Side-chain swaps in a nanobody against ribosomal protein bS20

The target is small ribosomal subunit protein bS20 from Cyanobacteriota.

Target sequence: MANNNSAKKRIQIAERNRIQNRTYKSAMRTLMKRCFEACGAYSEKPSEDAKKDIQNSMNDAFSKIDKAVKTGVLHRNTGANQKSRLTSVVKKTIEPVVK

Starting nanobody (VHH), numbered sequentially rather than by an antibody scheme: QVQLQESGGGLVQAGGSLRLSCTTSGRTDIILRVSWFRQAPGEEREFVGAIVLEFDITDYADSVKGRFTISRDNAKNTFYLQMNSLKTEDTAVYYCAAAAGIGGYNPRNYPYWGQGTQVTVSS

Co-folded model of the target and the binder:
């Protein structure tokens, strides 16, 4: 009985961390999907407006990555890797390799 | 060069389920996107769904959304199409295709294709 409050606190902390991780993953998937949809739209009809939509969606994803690093949800190296990979996808869309 | 091989096609009754596999080989490190297409006789190839390997982001055609799921097994270089609640209109040859970039879902944006696997849904 004496360790009941301590065990309850540990359960609360674990659940909070699980919710935070799931919330980040869900939000990041949504932001990435928006960015890839904008990339697809640009590939179908290249335009300055479509290019701007890609940039805006990428900036939204970058902002979420930065916040996740700041709050400790992501290690800074993981955040940098995610940004680099997203940038590479966007670059391949805007500057496609002919071959 | 990238090679793709589909498997898992067959005959299934309406309402049933089937899982297709797409095994990739060769320069798999260059693949960014794998997509499933299908083609019924006399029709053009129709987009079914895609997975972008960065972050495993998926997208699906409206006609299959909620019924079909794409997943992957990195250890086997294999992508799956889980097809549930199958309908007779899902009858087609199913193809997997791969690309090194993000483009629209037009088949011309995919340089690498498998040979196809037949799926037949009986009433």
């Amino acid at each position: 009985m004496a360790n009941n409050n301590s065990a309850k606190k540990r359960i609360q902390i674990a659940e909070r961390n699980r919710i935070q991780n799931r919330t980040y993953k869900s939000a990041m998937r949504t932001l990435m999907k928006r960015c890839f949809e904008a990339c697809g739209a640009y590939s179908e009809k290249p335009s300055e407006d479509a290019k701007k939509d890609i940039q805006n969606s990428m900036n939204d994803a970058f902002s979420k990555i930065d916040k996740a690093v700041k709050t400790g949800v992501l290690h800074r190296n993981t955040g940098a890797n995610q940004k680099s990979r997203l940038t590479s996808v966007v670059k391949k869309t805007i500057e496609p390799v002919v071959k | 060069q990238v090679q793709l091989q589909e498997s898992g096609g067959g005959l299934v009754q309406a309402g049933g389920s089937l899982r297709l596999s797409c095994t990739t080989s060769g320069r798999t490190d260059i693949i960014l996107r794998v997509s499933w297409f299908r083609q019924a006789p006399g029709e053009e190839r129709e987009f079914v769904g895609a997975i972008v390997l960065e972050f495993d982001i998926t997208d699906y055609a409206d006609s299959v959304k909620g019924r079909f799921t794409i997943s992957r097994d990195n250890a086997k270089n294999t992508f799956y199409l889980q097809m549930n609640s199958l309908k007779t209109e899902d009858t087609a040859v199913y193809y997997c295709a791969a690309a090194a970039g993000i483009g629209g879902y037009n088949p011309r944006n995919y340089p690498y294709w498998g040979q196809g696997t037949q799926v037949t849904v009986s009433s």

All structures and changes in binding described here are predicted, and none is measured.

Problem 1. Each mutant is made from and compared with the template, the best design so far, initially the starting nanobody. What does I102A in CDR3 do?

Solution. I102A is a poorer predicted binder. Binder Ile102 rests against target Cys39 and Val89 and makes a backbone hydrogen bond to Ser43. The mutant cannot be placed reliably, but alanine is probably too short to supply the same nonpolar contact.

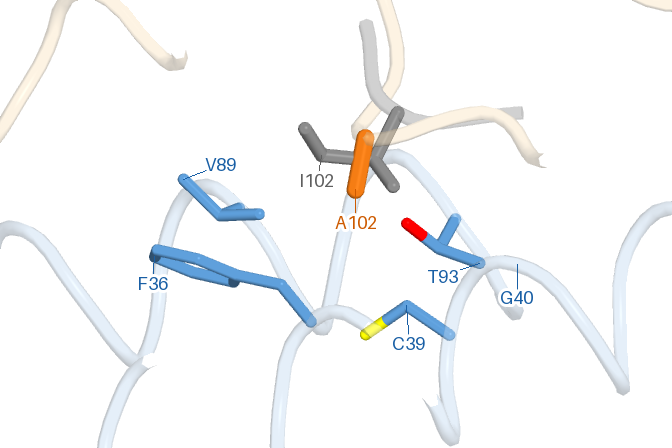
I102A near target Phe36, Cys39 and Val89, with the old side chain gray, the new one orange and target residues blue. In every panel, a dashed line is a polar contact in that particular model; a bond that most other predictions lack is treated as absent in the text.

Problem 2. How does I57L, in CDR2, affect the template?

Solution. Computed binding goes down with I57L. Binder Ile57 lies against target Arg29, Met32, Lys33 and Phe36, along one face of a helix. Leucine is similarly hydrophobic but branches one carbon farther out, so shape may matter here, although there is no dependable model of its contacts.

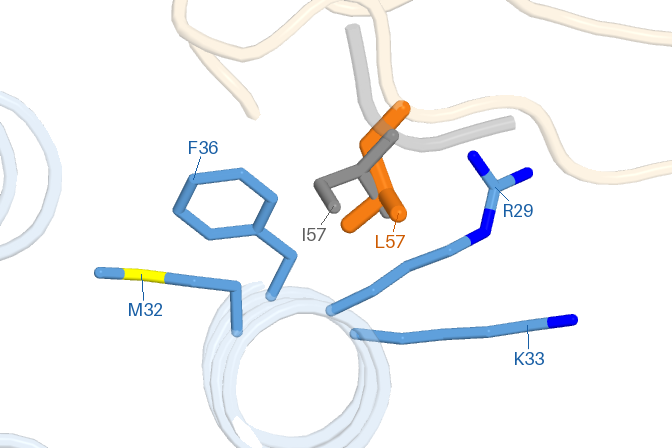
I57L beside target Arg29, Met32, Lys33 and Phe36.

Problem 3. What follows from F55Q, also in CDR2?

Solution. F55Q brings a large predicted loss. The ring of binder Phe55 meets target Met32, Phe36 and Arg85. A flexible, polar glutamine may fit this patch poorly, but the mutant's position is too uncertain to show how.

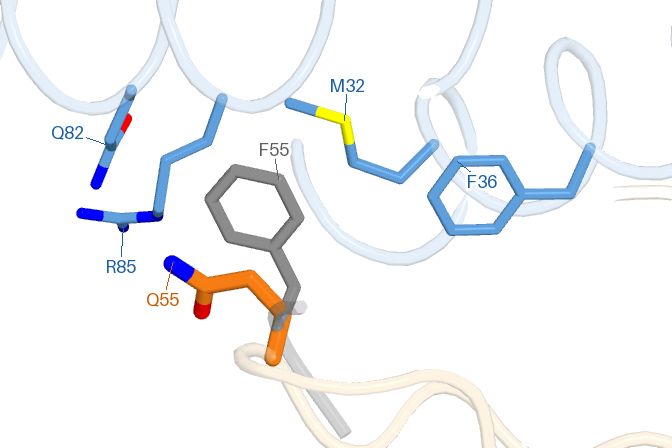
F55Q laid onto the template's pose, with target Met32, Phe36, Gln82 and Arg85.

Problem 4. What happens when CDR2 takes F55E and I57Y together?

Solution. This mutant is a far poorer predicted binder. In the template, Phe55 and Ile57 both contact target Met32 and Phe36. Glutamate would bring a charge to that nonpolar surface, and tyrosine could crowd it. With two swaps and no trustworthy pose, neither can be singled out.

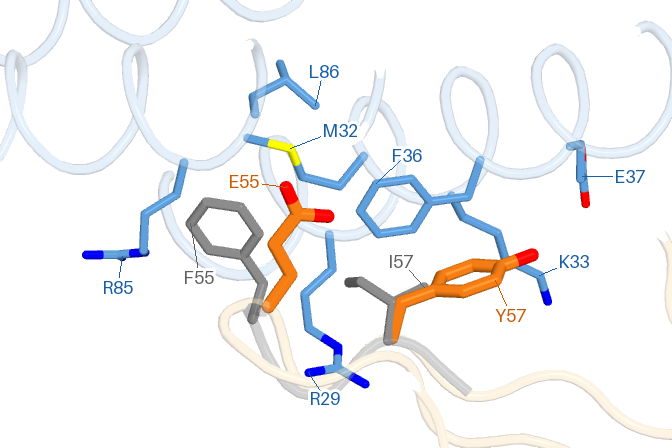
F55E and I57Y laid onto the template's pose, near target Met32, Lys33, Phe36 and Arg85.

Problem 5. How does the CDR3 swap I102W fare?

Solution. Computed binding falls sharply with I102W. Binder Ile102 sits against target Cys39 and Val89, where tryptophan's double ring may lack room, though the modelling settles on no clear arrangement. Together with I102A, this suggests a preference for intermediate size.

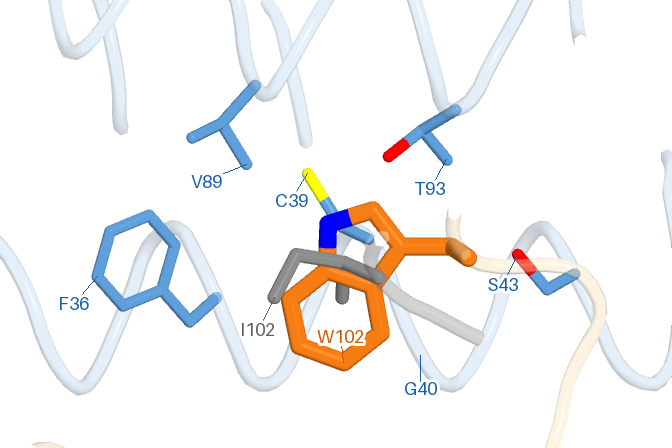
I102W among target Phe36, Cys39, Ser43 and Val89.

Problem 6. What is the effect of D59F in CDR2?

Solution. D59F gives a large predicted gain and becomes the template. Binder Asp59 holds its negative charge near that of target Glu37, whereas Phe59 lies against target Lys33, Phe36 and Glu37. The swap plausibly removes repulsion while burying more surface. In CDR3, binder Tyr105 and Asn106 also acquire backbone hydrogen bonds to target Glu44.

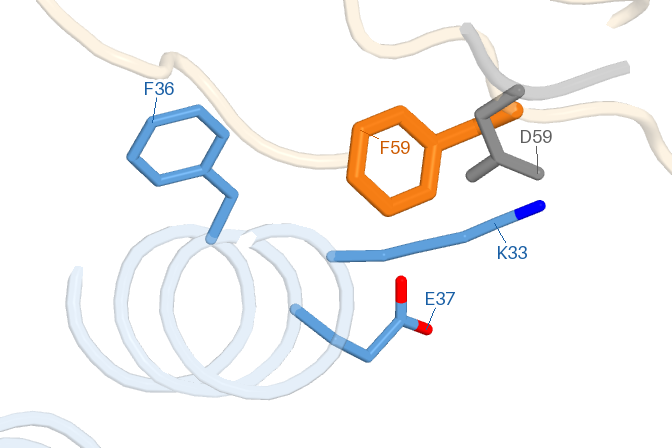
D59F beside target Lys33, Phe36 and Glu37.

Problem 7. What comes of pairing L32V in CDR1 with I102V in CDR3?

Solution. The mutant is a better predicted binder, and both swaps are kept. Binder Leu32 leans on target Val89, while Val32 only grazes Val89 and Lys92. Binder Ile102, in this template, contacts target Phe36, Cys39, Gly40 and Val89. Val102 retains the first two and adds a backbone hydrogen bond to target Thr93. Shorter hydrophobic side chains may let the loops settle differently, but the share of each swap is unknown.

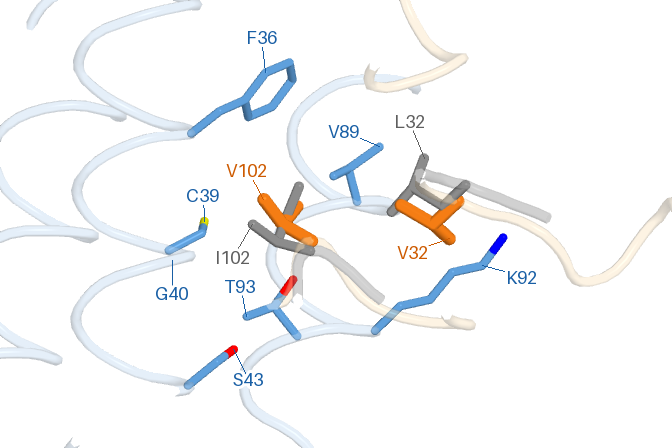
I102V and L32V with target Phe36, Cys39, Val89, Lys92 and Thr93.

Problem 8. How does this template respond to F55I in CDR2?

Solution. With F55I the modelled interface deteriorates greatly. Binder Phe55 now spans two target helices, touching Met32 and Phe36 on one and Gln82, Arg85 and Leu86 on the other, with a backbone hydrogen bond to Arg29. The mutant has no reliable pose. Hydrophobicity alone seems insufficient, and isoleucine's branch next to the backbone may be awkward here.

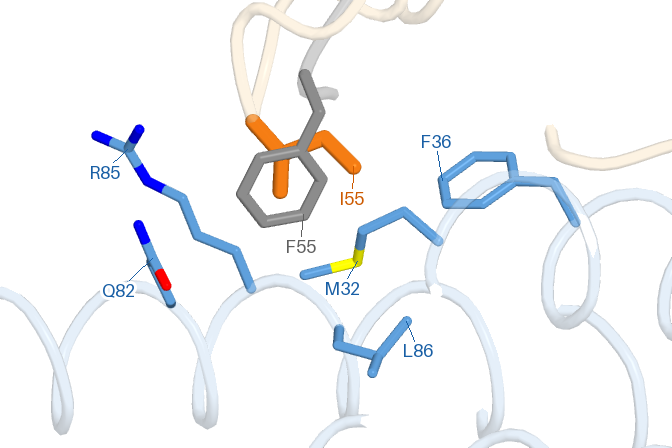
F55I amid target Met32, Phe36, Gln82, Arg85 and Leu86.

Problem 9. What do I57W in CDR2 and V102T in CDR3 do together?

Solution. They cause a large predicted loss. Tryptophan may overfill the place of binder Ile57 along target Arg29, Met32, Lys33 and Phe36. Threonine keeps the shape of binder Val102 but would offer a hydroxyl to target Phe36 and Cys39. Either swap could be responsible, and the new contacts cannot be established.

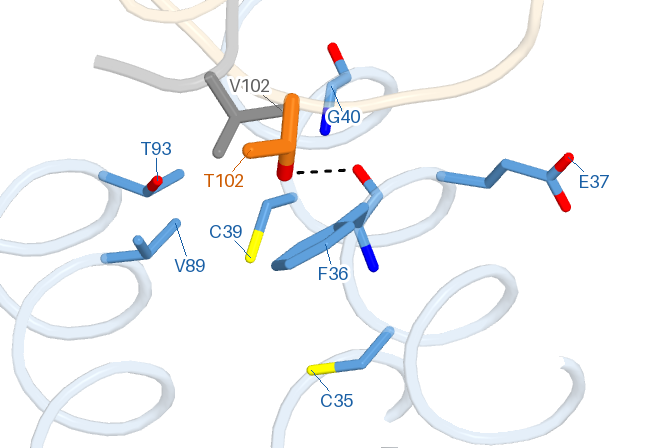
V102T near target Phe36, Cys39, Val89 and Thr93.

Problem 10. Where does combining F59D in CDR2 with G101Y in CDR3 lead?

Solution. Computed binding goes down steeply. Binder Asp59 forms a salt bridge with target Lys33 but gives up the ring's contacts with Phe36 and Glu37. Binder Gly101 hardly reaches target Lys92 and Thr93, whereas Tyr101 rests on Lys92, and binder Val102 picks up target Val89. Backbone hydrogen bonds disappear from binder Phe55 and Asp56 to target Arg29, and from binder Asn106 to target Glu44. Undoing D59F is the likely cause, though this pair alone cannot show it.

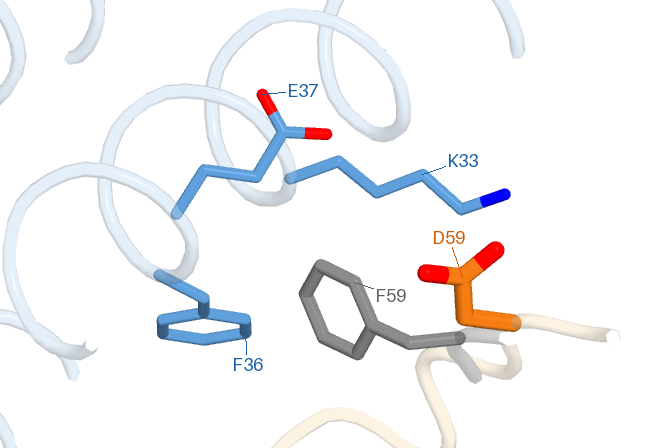
F59D beside target Lys33, Phe36 and Glu37.

Problem 11. What does G101Y do alone?

Solution. The modelled interface improves, and G101Y joins the template. Where glycine merely brushes target Lys92 and Thr93, tyrosine lies against Ser43 and Thr93, probably covering unused surface. Binder Tyr105 also gains contact with target Glu37. Since the previous mutant differs from this one only by F59D, its loss traces to that swap.

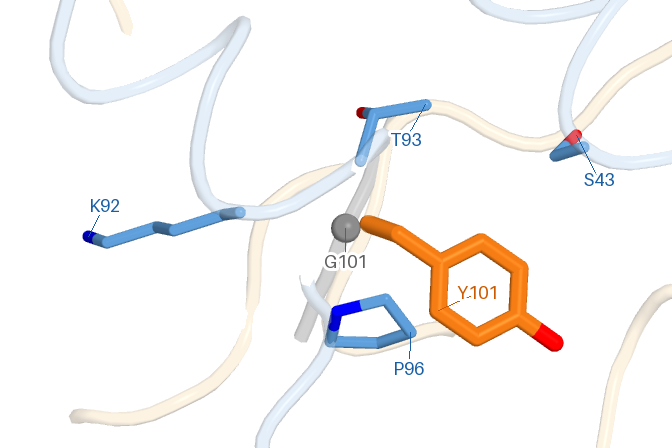
G101Y with target Ser43, Lys92, Thr93 and Pro96.

Problem 12. How does F55N in CDR2 compare with the template?

Solution. F55N leaves computed binding about the same, and the template keeps Phe55. Binder Asn55 preserves the backbone hydrogen bond to target Arg29 and the contact with Met32, but not those with Phe36, Gln82, Arg85 and Leu86. Binder Glu54 now reaches target Phe36, perhaps compensating in part, while binder Tyr105 and Asn106 lose their packing against target Glu37 and Glu44, respectively. The contacts do not explain why asparagine is tolerated when glutamine and isoleucine, on earlier templates, are not.

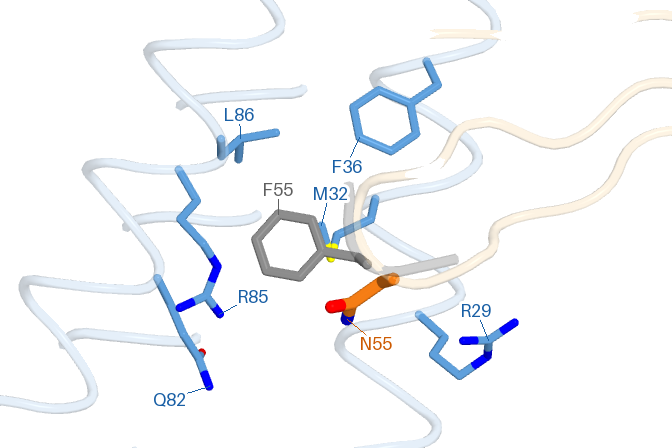
F55N near target Arg29, Met32, Phe36 and Arg85.

Problem 13. What results from I57V in CDR2 plus V102E in CDR3?

Solution. The pair makes a much poorer predicted binder. Binder Val57 keeps target Lys33 and Phe36 but no longer reaches Arg29 or Met32. Binder Glu102 touches target Phe36 and Val89, losing valine's contact with Cys39 and its backbone hydrogen bonds to Ser43 and Thr93. Packing also lapses between binder Glu54 and target Val89, and between binder Phe55 and target Phe36 and Arg85. A charge in a nonpolar site is probably costly, but its effect cannot be separated from that of I57V.

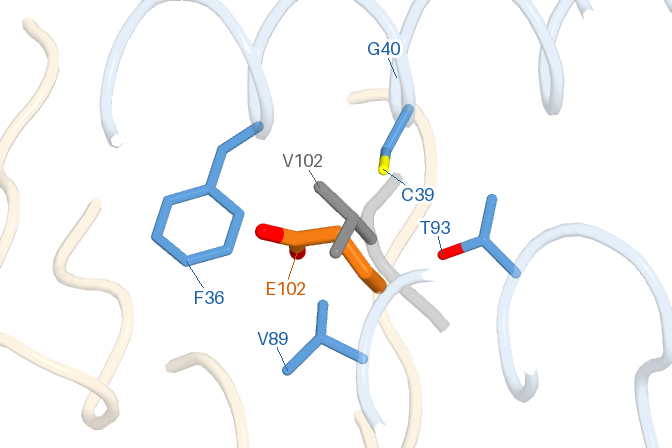
V102E among target Phe36, Cys39, Val89 and Thr93.

Problem 14. What is the outcome of T58D in CDR2?

Solution. Predicted binding is essentially unchanged, so T58D is not adopted. Both threonine and aspartate make a backbone hydrogen bond to target Lys33, and aspartate adds a salt bridge to Arg29. The cost of drawing the charges away from water may cancel their attraction.

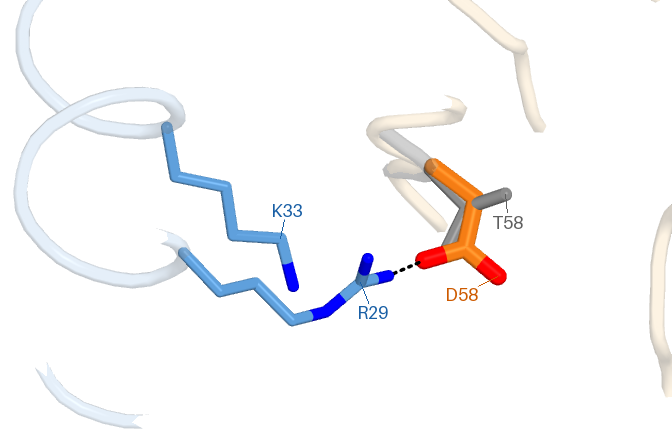
T58D beside target Arg29 and Lys33.

Problem 15. What happens with V102Y in CDR3?

Solution. A large predicted loss follows V102Y. Binder Tyr102 keeps the backbone hydrogen bond to target Ser43 and reaches Val89, but forfeits valine's contacts with Phe36 and Cys39 and its bond to Thr93. Binder Tyr101 lets go of target Thr93, and binder Tyr105 of target Glu37. Target Glu44 gains a salt bridge from binder Arg108 and a hydrogen bond from binder Asn109, apparently too little to compensate. The bulky ring probably displaces the loop, consistent with I102W.

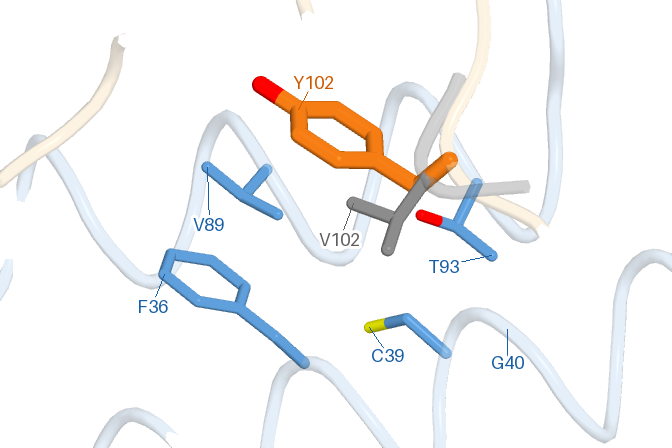
V102Y near target Phe36, Cys39, Val89 and Thr93.

Problem 16. How do the CDR3 swaps G104L and Y105R fare together?

Solution. The modelled interface deteriorates severely. Binder Gly104 skims target Gly40 and Glu44, and Leu104 makes similarly faint contact with Ser43 and Glu44. Binder Tyr105 both rests on and hydrogen-bonds to target Glu37, with a backbone hydrogen bond to Glu44. Arg105, despite its complementary charge, only grazes Glu44. Binder Tyr101 also loses target Thr93, and binder Asn106 its backbone bond to target Glu44. The loop may need glycine's flexibility, tyrosine's contacts or both.

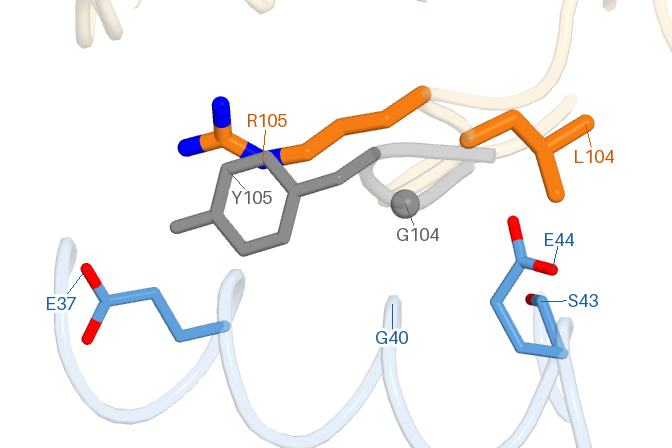
Y105R and G104L with target Glu37, Gly40, Ser43 and Glu44.

The best design overall is the mutant of Problem 11, which carries L32V, D59F, G101Y and I102V. It is a far better predicted binder than the start, and its interface is modelled with confidence.

Final sequence: QVQLQESGGGLVQAGGSLRLSCTTSGRTDIIVRVSWFRQAPGEEREFVGAIVLEFDITFYADSVKGRFTISRDNAKNTFYLQMNSLKTEDTAVYYCAAAAYVGGYNPRNYPYWGQGTQVTVSS

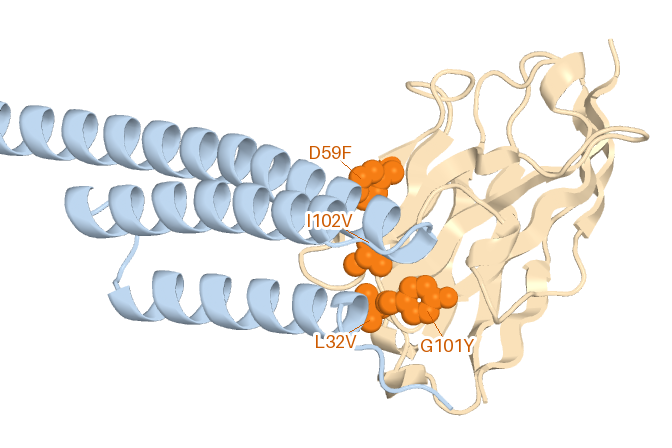
The whole final complex, with the target pale blue, the binder pale orange and side chains that differ from the start as orange spheres.

The predictions favor a binder that covers the helical surface around target Met32, Phe36 and Cys39 with closely fitting nonpolar side chains. In CDR2, that means isoleucine at 57, where even leucine does worse, and phenylalanine rather than aspartate at 59, near target Glu37. Binder Phe55 bridges two helices, and asparagine is the only replacement tried that holds level.

In CDR3, they favor tyrosine at 101 and a modest, branched hydrophobic residue at 102, with valine preferred when paired with Val32 in CDR1. They also favor keeping binder Gly104 and Tyr105 together, along with the loop's hydrogen bonds to target Glu37, Ser43, Glu44 and Thr93. They argue against glutamine or isoleucine at binder position 55, against alanine, large rings and possibly polar groups at 102, and against trading close packing for a salt bridge.